# Editing a minibinder against amidophosphoribosyltransferase

Our target is amidophosphoribosyltransferase from Butyrivibrio.

Target sequence: MCGNILFDGNSIVTPDICPGCRSKITYIKQPVCYRCGKQLEDDEQEYCHDCVAKQHNFKRGVAAFSYSQGMKKSMYAFKYNNRREYAKYYASVIAKEFKDVIFSWNCEVLVPVPLHRRKLIKRGYNQAEILAKRLSEQLLIPMDNRILIRTRNTAPLKELNEKERITNLKSAFQTDEIKLKYKRIILVDDIYTTGSTIDECAGTLLRNGAEEVYFITACIGRGF

Starting binder: MKKKKKKKKDDDDEDEDEEFIQMLKDQIEILIDLIEEFLEASEDLADNSDGKEEYLEEMIEIGFDFQLVFDVFVEDVKEFQ

The two are predicted to dock like this:
């Protein structure tokens, strides 16, 4: 099974990938949804079904890859098998294909979606943060991994008083209340599925002073 | 098809089988961890009926993670044959 990524020195270029691996990966191609970046089947569509049906908190997003079987193996290795170097490839493709679109957003910061604390302990790293760091290097947009915190903890909610239960039930994310100084923010995550996580993060940022929130992911699914 | 079915009779085949089995065990451990996360989320949902929308979304997210790992597992088994 070949998953090798070839990288060319100091220059940030699209890394070489073997032909066998390339044939298993599905790149997003135009036309794409103006909101979430999902590939569309019809040139006359502007939005995918989900974005027509649901009002999202984010302005726009992009993704480099469709969630094909080959991308599932790549994402599995990135998420669970310590292949952190795959982030360089994902970031290089994103930068090559979407740099002009991303720059048009005039965003100040890349913010990785925080990983659940339990998963971070077991995995040892946040894959969204690794990707955001590589994007920061290639796009020259700073990254800040301290803005968003996951608030859902492991304590059973029945042990909480009423005030604690209400706070815990209303938000899975919160900001550092003294540090939200950015108005235009790009969220970074590895996979966009339903958009619920991105929407919740975006909603939290907007409630705390952000004006526009965008996203970048490596992968986006067609829905389930 | 003709090249994959014959057992090679080499000792190297046993080493490859051991590595494959370990890979499957690793994947199964991840699936077990995800089931545990799912159970924890379902208990939180049962305890907090007023805020169930966020817990249902968490359970769906765990489900997508499970599907990812399970699909990789199935494909790896197919390729070993």
């Amino acid at each position: 099974m070949c998953g090798n990524i070839l990288f060319d020195g100091n220059s940030i270029v699209t890394p070489d990938i073997c032909p066998g691996c390339r044939s298993k990966i599905t790149y997003i191609k135009q036309p794409v949804c103006y909101r979430c970046g999902k590939q569309l089947e019809d040139d006359e569509q502007e939005y995918c079904h989900d974005c027509v049906a649901k009002q999202h908190n984010f302005k726009r997003g992009v993704a480099a890859f469709s969630y094909s079987q080959g991308m599932k193996k790549s994402m599995y290795a990135f998420k669970y098998n310590n292949r952190r170097e795959y982030a360089k490839y994902y970031a290089s493709v994103i930068a090559k294909e979407f740099k002009d679109v991303i720059f048009s957003w005039n965003c100040e910061v890349l913010v990785p979606v925080p990983l659940h604390r339990r998963k971070l302990i077991k995995r040892g790293y946040n894959q969204a943060e690794i990707l955001a760091k590589r994007l920061s290097e290639q796009l020259l947009i700073p990254m800040d991994n301290r803005i968003l915190i996951r608030t859902r903890n492991t304590a059973p909610l029945k042990e909480l008083n009423e005030k604690e239960r209400i706070t815990n039930l209303k938000s899975a994310f919160q900001t550092d209340e003294i540090k939200l100084k950015y108005k235009r923010i790009i969220l970074v995550d590895d996979i966009y599925t339903t958009g619920s996580t991105i929407d919740e993060c975006a909603g939290t940022l907007l409630r705390n002073g952000a004006e526009e929130v965008y996203f970048i992911t490596a992968c986006i699914g067609r829905g389930f | 098809m003709k090249k994959k079915k014959k057992k090679k009779k080499d000792d190297d085949d046993e080493d490859e089988d051991e590595e494959f089995i370990q890979m499957l065990k690793d994947q199964i451990e991840i699936l077990i961890d995800l089931i545990e996360e799912f159970l924890e989320a379902s208990e939180d949902l049962a305890d907090n009926s007023d805020g169930k929308e966020e817990y249902l979304e968490e359970m769906i997210e765990i489900g997508f993670d499970f599907q990812l790992v399970f699909d990789v597992f199935v494909e790896d088994v197919k390729e070993f044959q």

Nothing here is measured: every structure and every outcome is a computed prediction.

## The binder's two helices

We begin with Glu37Ile + Asp50Glu + Glu54Asp + Ile60Glu: predicted binding goes up. On the binder's first helix, position 37 trades a salt bridge with target Lys119 for packing against Arg118 and Lys122, whose long carbon stems can accommodate a nonpolar neighbour. In the loop, Glu50 reaches target Leu169. On the second helix, Asp54 gives up a salt bridge to target Arg152 and rests against Ala172, while Glu60 finds no lasting partner. We cannot divide the credit, and all four edits enter the running best.

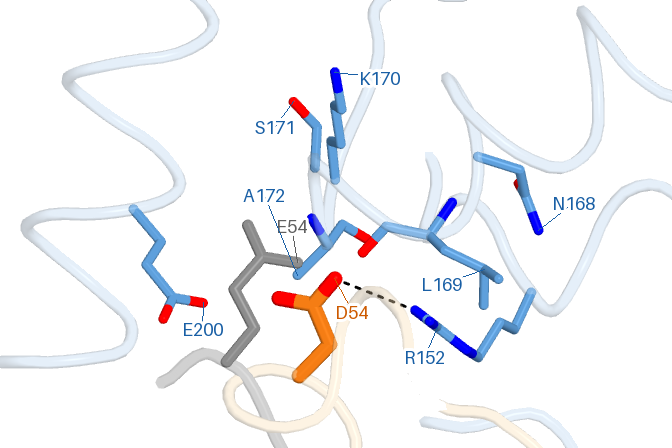
Glu54Asp near target Arg152, Ala172 and Glu200, with the old side chain gray, the new one orange and target residues blue. Dashes in these pictures mark polar contacts in a single prediction; the discussion ignores those that don't recur across predictions.

The Asn48Tyr + Glu57Lys + Phe64His + Glu75Asn mutant sharply reduces predicted affinity. It removes Glu57, which pairs with target Arg150, and Phe64, which lies against target Tyr67, Ile191 and Thr193. The mutant cannot be placed reliably, so we have no new contacts to interpret.

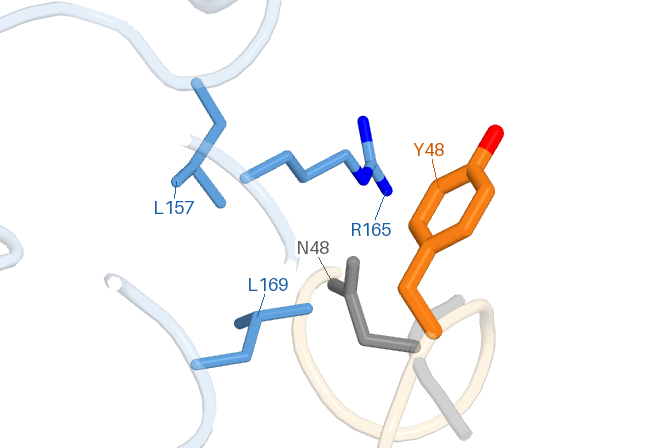
Asn48Tyr, overlaid on the earlier pose, with target Leu157, Arg165 and Leu169.

With Ala41Gly + Phe64Trp in place, modelled binding falls. The larger ring keeps target Thr193 but leaves Tyr67 and Ile191 for Arg222. Glycine loses a faint touch on target Arg118 and may also loosen the first helix.

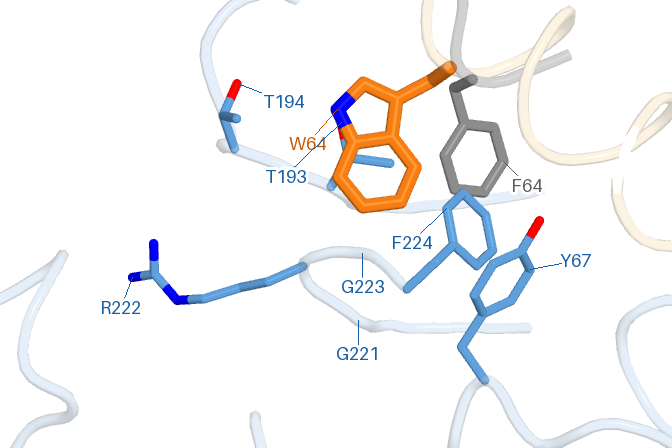
Phe64Trp with target Tyr67, Thr193 and Arg222.

Carrying Leu34Met + Glu50Arg + Glu57Lys + Glu58Asp, the binder is expected to attach less firmly. It shifts, with Met34 meeting target Tyr80 and Asp58 pairing with target Arg117. But Arg50 brings a like charge near that same arginine, and Lys57 loses the bonds to target His116, Arg150 and Thr197. Added positive charge plausibly suits this basic surface poorly.

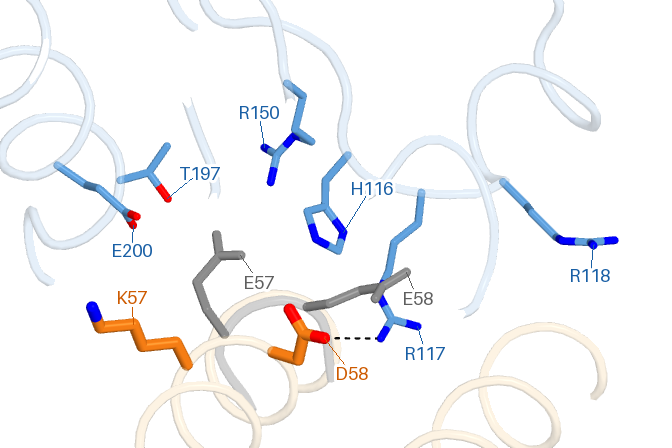
Glu57Lys + Glu58Asp with target His116, Arg117, Arg150 and Glu200.

## The middle of the second helix

Now take Asp54Ser + Asp65Glu + Glu79Tyr: predicted binding goes down. Binder Asp65 forms salt bridges with target Lys79, Lys119 and Arg123. Of these, glutamate keeps only Lys119, suggesting that length matters as well as charge. Tyr79 also drops a salt bridge, to target Lys73, while Ser54 gains hydrogen bonds to target Arg152 and Ala172.

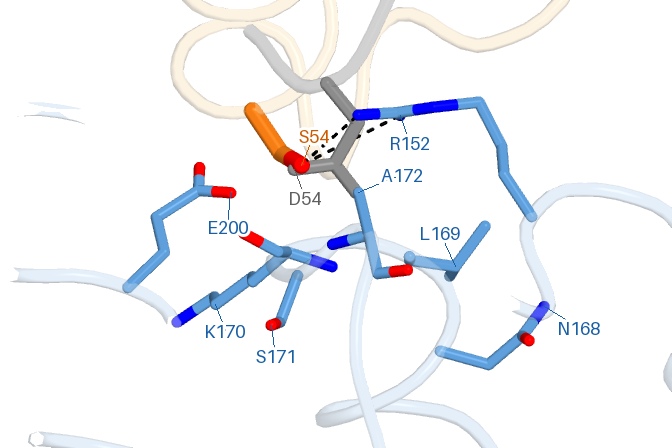
Asp54Ser with target Arg152 and Ala172.

The Ile30Val + Phe64Asn mutant is roughly neutral for predicted affinity. Val30 keeps target Tyr80 but loses Tyr76. Asn64 replaces the ring's packing with a hydrogen bond to target Thr193, and binder Glu60 gains bonds to target Thr194 and Ser196, which may compensate. Neither edit is kept.

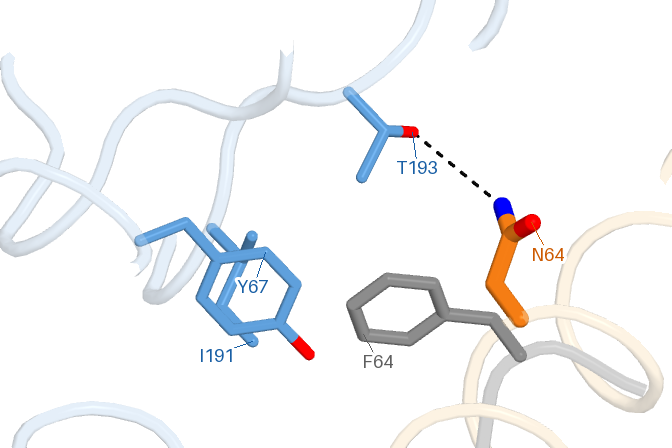
Phe64Asn with target Tyr67, Ile191 and Thr193.

With Ala41Ile + Leu68Ile in place, computed binding falls steeply. Binder Leu68 nestles among target Tyr67, Lys72, Met75, Tyr76 and Lys79, whereas isoleucine, branching nearer the backbone, reaches only the tyrosines. Shape seems to matter here, though Ile41, which holds no stable target contact, may share the blame.

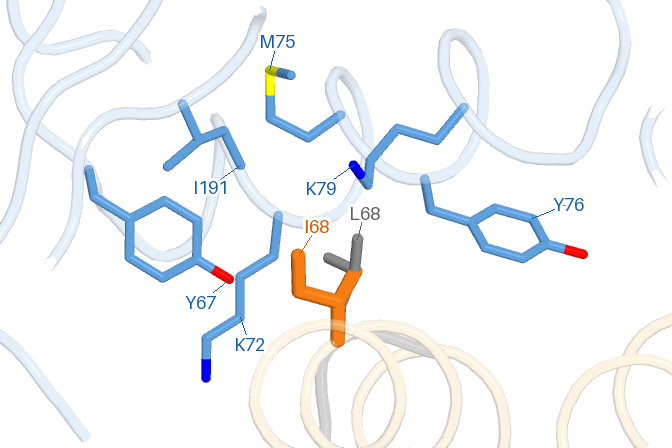
Leu68Ile with target Tyr67, Lys72, Met75, Tyr76 and Lys79.

Carrying Glu50Lys + Glu58Asp + Leu68Glu, the binder is predicted to hold less firmly. Glu68 bonds to target Tyr67 and Lys79 but gives up most of leucine's packing. The binder moves, Asp58 loses the salt bridge to target Arg118, and Lys50 leaves target Leu169.

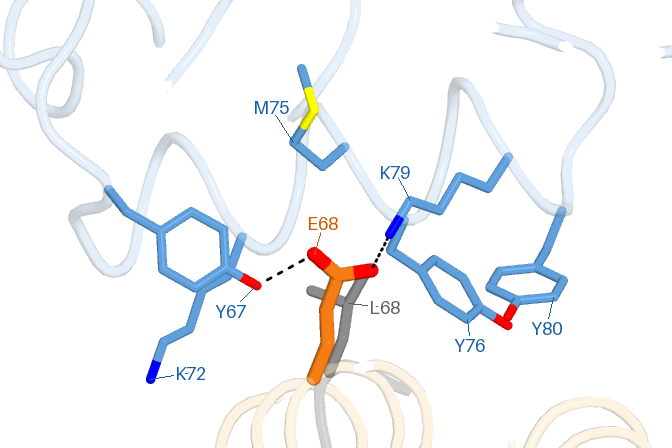
Leu68Glu with target Tyr67, Met75 and Lys79.

Consider Glu40Ser + Phe64Leu + Asp65Asn: predicted binding goes far down. Ser40 loses the salt bridge to target Arg118, and Asn65, similar to aspartate in shape but uncharged, loses that position's whole network of bridges. Missing charge is a likely cause, although Leu64 also lets go of target Tyr67 and Ile191.

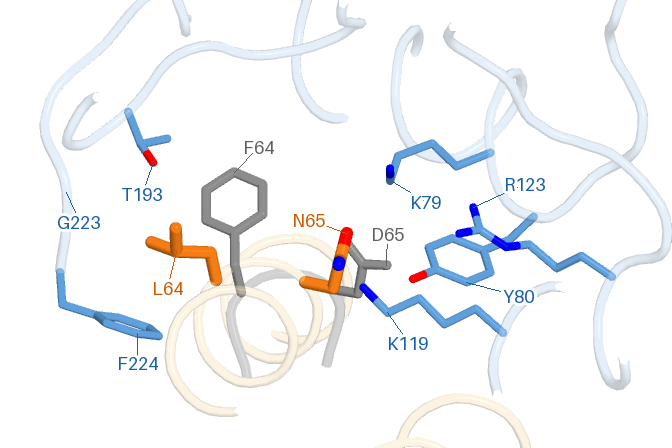
Phe64Leu + Asp65Asn with target Lys79, Lys119, Arg123 and Thr193.

## The flanks of the interface

The Gln27His + Leu34Asn + Glu58Leu + Glu75Met mutant leaves predicted affinity about unchanged. In a shifted pose, His27 and Asn34 hydrogen-bond to target Tyr76 and Tyr80 respectively, and Met75 lies along target Gln69, Lys72 and Lys73. Leu58 forfeits the salt bridge to target Arg118, so gains and losses may cancel. The running best stands.

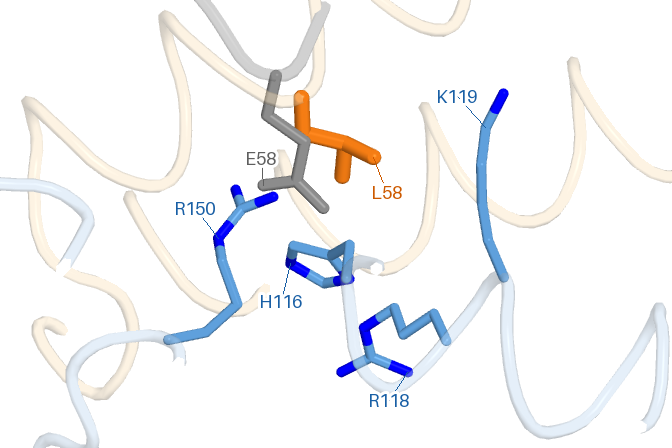
Glu58Leu with target His116, Arg118 and Lys119.

With Ile30Val + Ala41Tyr + Glu50Leu + Phe64Gly in place, modelled binding falls. Tyr41 gains contact with target His116 and Arg118, but Val30 loses target Tyr76, Leu50 leaves target Leu169, and the binder repositions. Glycine offers nothing to replace the ring's packing and may weaken the helix.

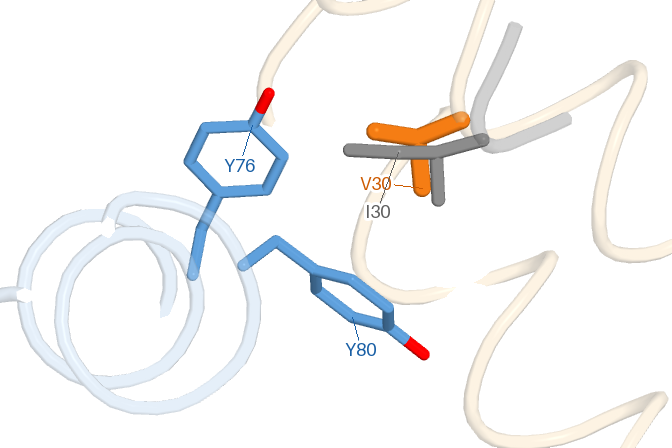
Ile30Val with target Tyr76 and Tyr80.

Carrying Asp33Glu + Glu57Leu + Glu75Asp + Asp76Trp, the binder is expected to attach about as firmly as the running best. Leu57 exchanges polar bonds for packing on target Ser196, Thr197 and Glu200. Meanwhile, Glu33 and Trp76 lose salt bridges to target Lys122 and Lys73 respectively, which could mask a benefit. These edits are left behind.

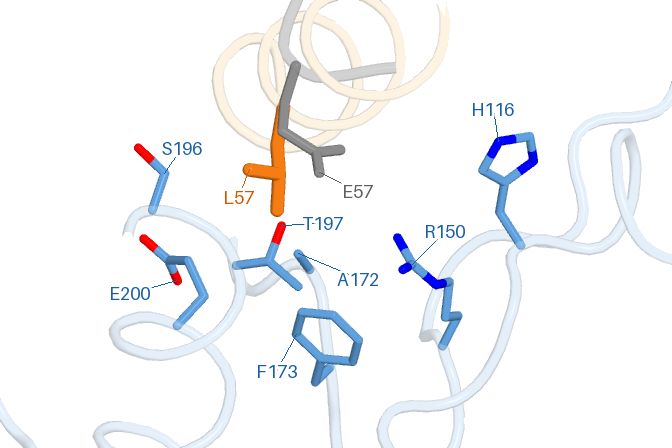
Glu57Leu with target Arg150, Ser196, Thr197 and Glu200.

Next, Ile30Val + Tyr55Trp + Glu79Trp: predicted binding stays about where it is. Neither tryptophan settles on the target, so packing on target Arg152 and a salt bridge to Lys73 disappear, along with position 30's contact with target Tyr76. These seem dispensable here, but the mutant is not adopted.

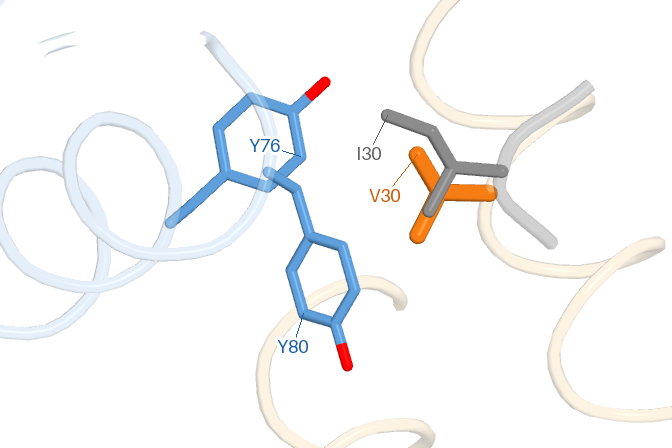
Ile30Val beside target Tyr76 and Tyr80.

The Ile30Val + Glu75Met mutant enhances predicted affinity. Where Glu75 only grazes the surface, methionine lies against target Gln69, Lys72 and Lys73, while Val30 retains target Tyr80. The added packing is a tempting explanation, but each edit has also appeared in a neutral mutant, and neither is tested alone. Both join the running best.

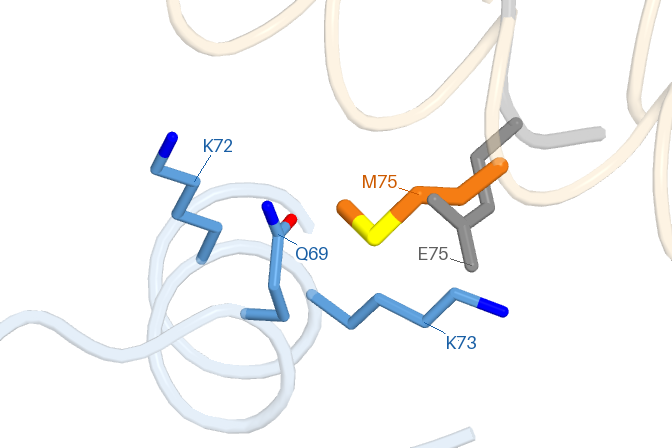
Glu75Met with target Gln69, Lys72 and Lys73.

With Gln27Ser + Ile35Ala + Tyr55Ser + Glu58Leu in place, computed binding falls. Leu58 cannot keep the salt bridges to target Arg118 and Arg152, and Ser55 leaves that same Arg152. Ser27 swaps packing on target Tyr76 for a hydrogen bond. Position 35 has no lasting target contact either way, so any effect there may lie within the binder.

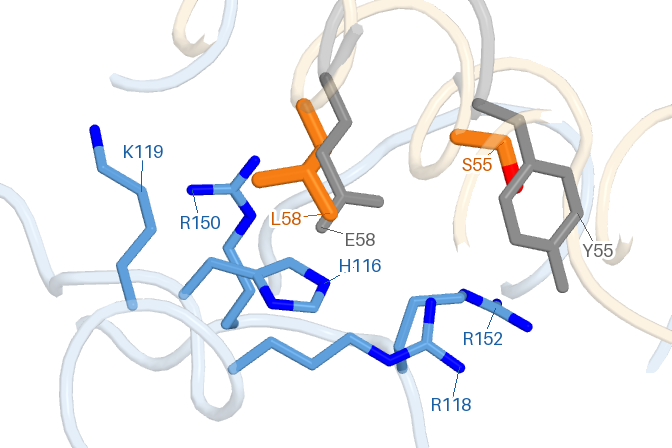
Glu58Leu + Tyr55Ser with target His116, Arg118 and Arg152.

## The loop and the adjoining helix

Carrying Glu50Tyr + Glu57Leu + Val69Ala, the binder is predicted to attach more firmly. In the running best, Glu57 has already lost its bonds to target Arg150 and Thr197 but still sits near the negative Glu200. Leucine removes that likely repulsion and packs against target Phe173, Ser196, Thr197 and Glu200. Tyr50 hydrogen-bonds to target His116 and rests on Asn153, while Ala69 keeps target Tyr76 and releases Tyr80. Any of these edits may contribute, and all three are carried forward.

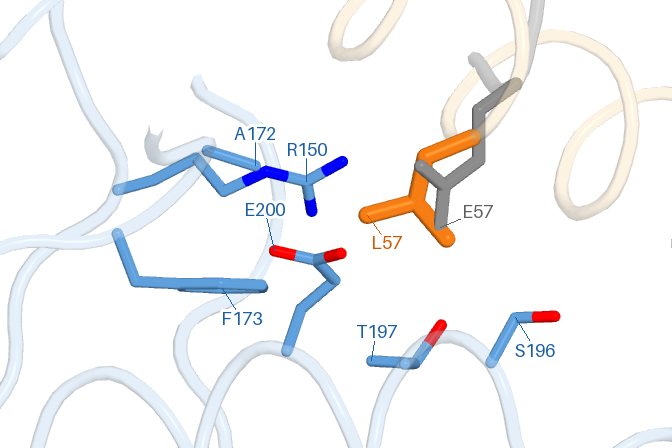
Glu57Leu with target Phe173, Ser196, Thr197 and Glu200.

Now take Glu53Val + Ile62Ser: predicted binding goes far down, and no reliable placement emerges. The old contacts do not explain this, since Glu53 has no stable partner and Ile62 only brushes target Lys119. Perhaps the edits disturb the binder's own fold.

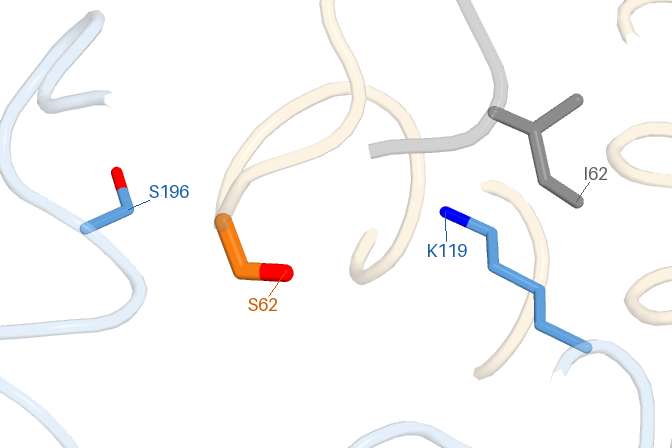
Ile62Ser, overlaid on the earlier pose, with target Lys119 and Ser196.

## The whole interface

Our best design carries Ile30Val + Glu37Ile + Asp50Tyr + Glu54Asp + Glu57Leu + Ile60Glu + Val69Ala + Glu75Met, and its predicted binding is far better than the starting binder's.

Final binder: MKKKKKKKKDDDDEDEDEEFIQMLKDQIEVLIDLIEIFLEASEDLADNSYGKEDYLLEMEEIGFDFQLAFDVFVMDVKEFQ

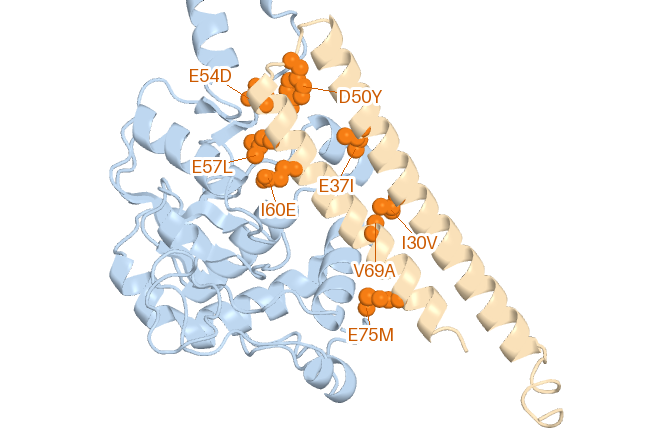
The final complex, with the target pale blue, the binder pale orange and side chains that differ from the start as orange spheres.

So what does this target want? The predictions favor an acidic binder facing its lysines and arginines. At the centre, they favor binder Asp65 against target Lys79, Lys119 and Arg123, and binder Leu68 among target Tyr67, Met75 and Tyr76. Acids at binder positions 33, 36, 40, 44 and 58 serve the patch formed by target Arg118 and Lys122.

Around that centre, the favored combinations place nonpolar side chains at binder positions 37, 57 and 75, tyrosine at 50 and a hydrogen-bonding glutamate at 60. Position 64 keeps phenylalanine, though asparagine is tolerated in one mutant.

Remembering that these edits always come in groups, we find the predictions argue against adding positive charge, changing the length or charge of Asp65, and reshaping Leu68. They also suggest caution at binder Ala41 and Ile62, even though both hardly meet the target.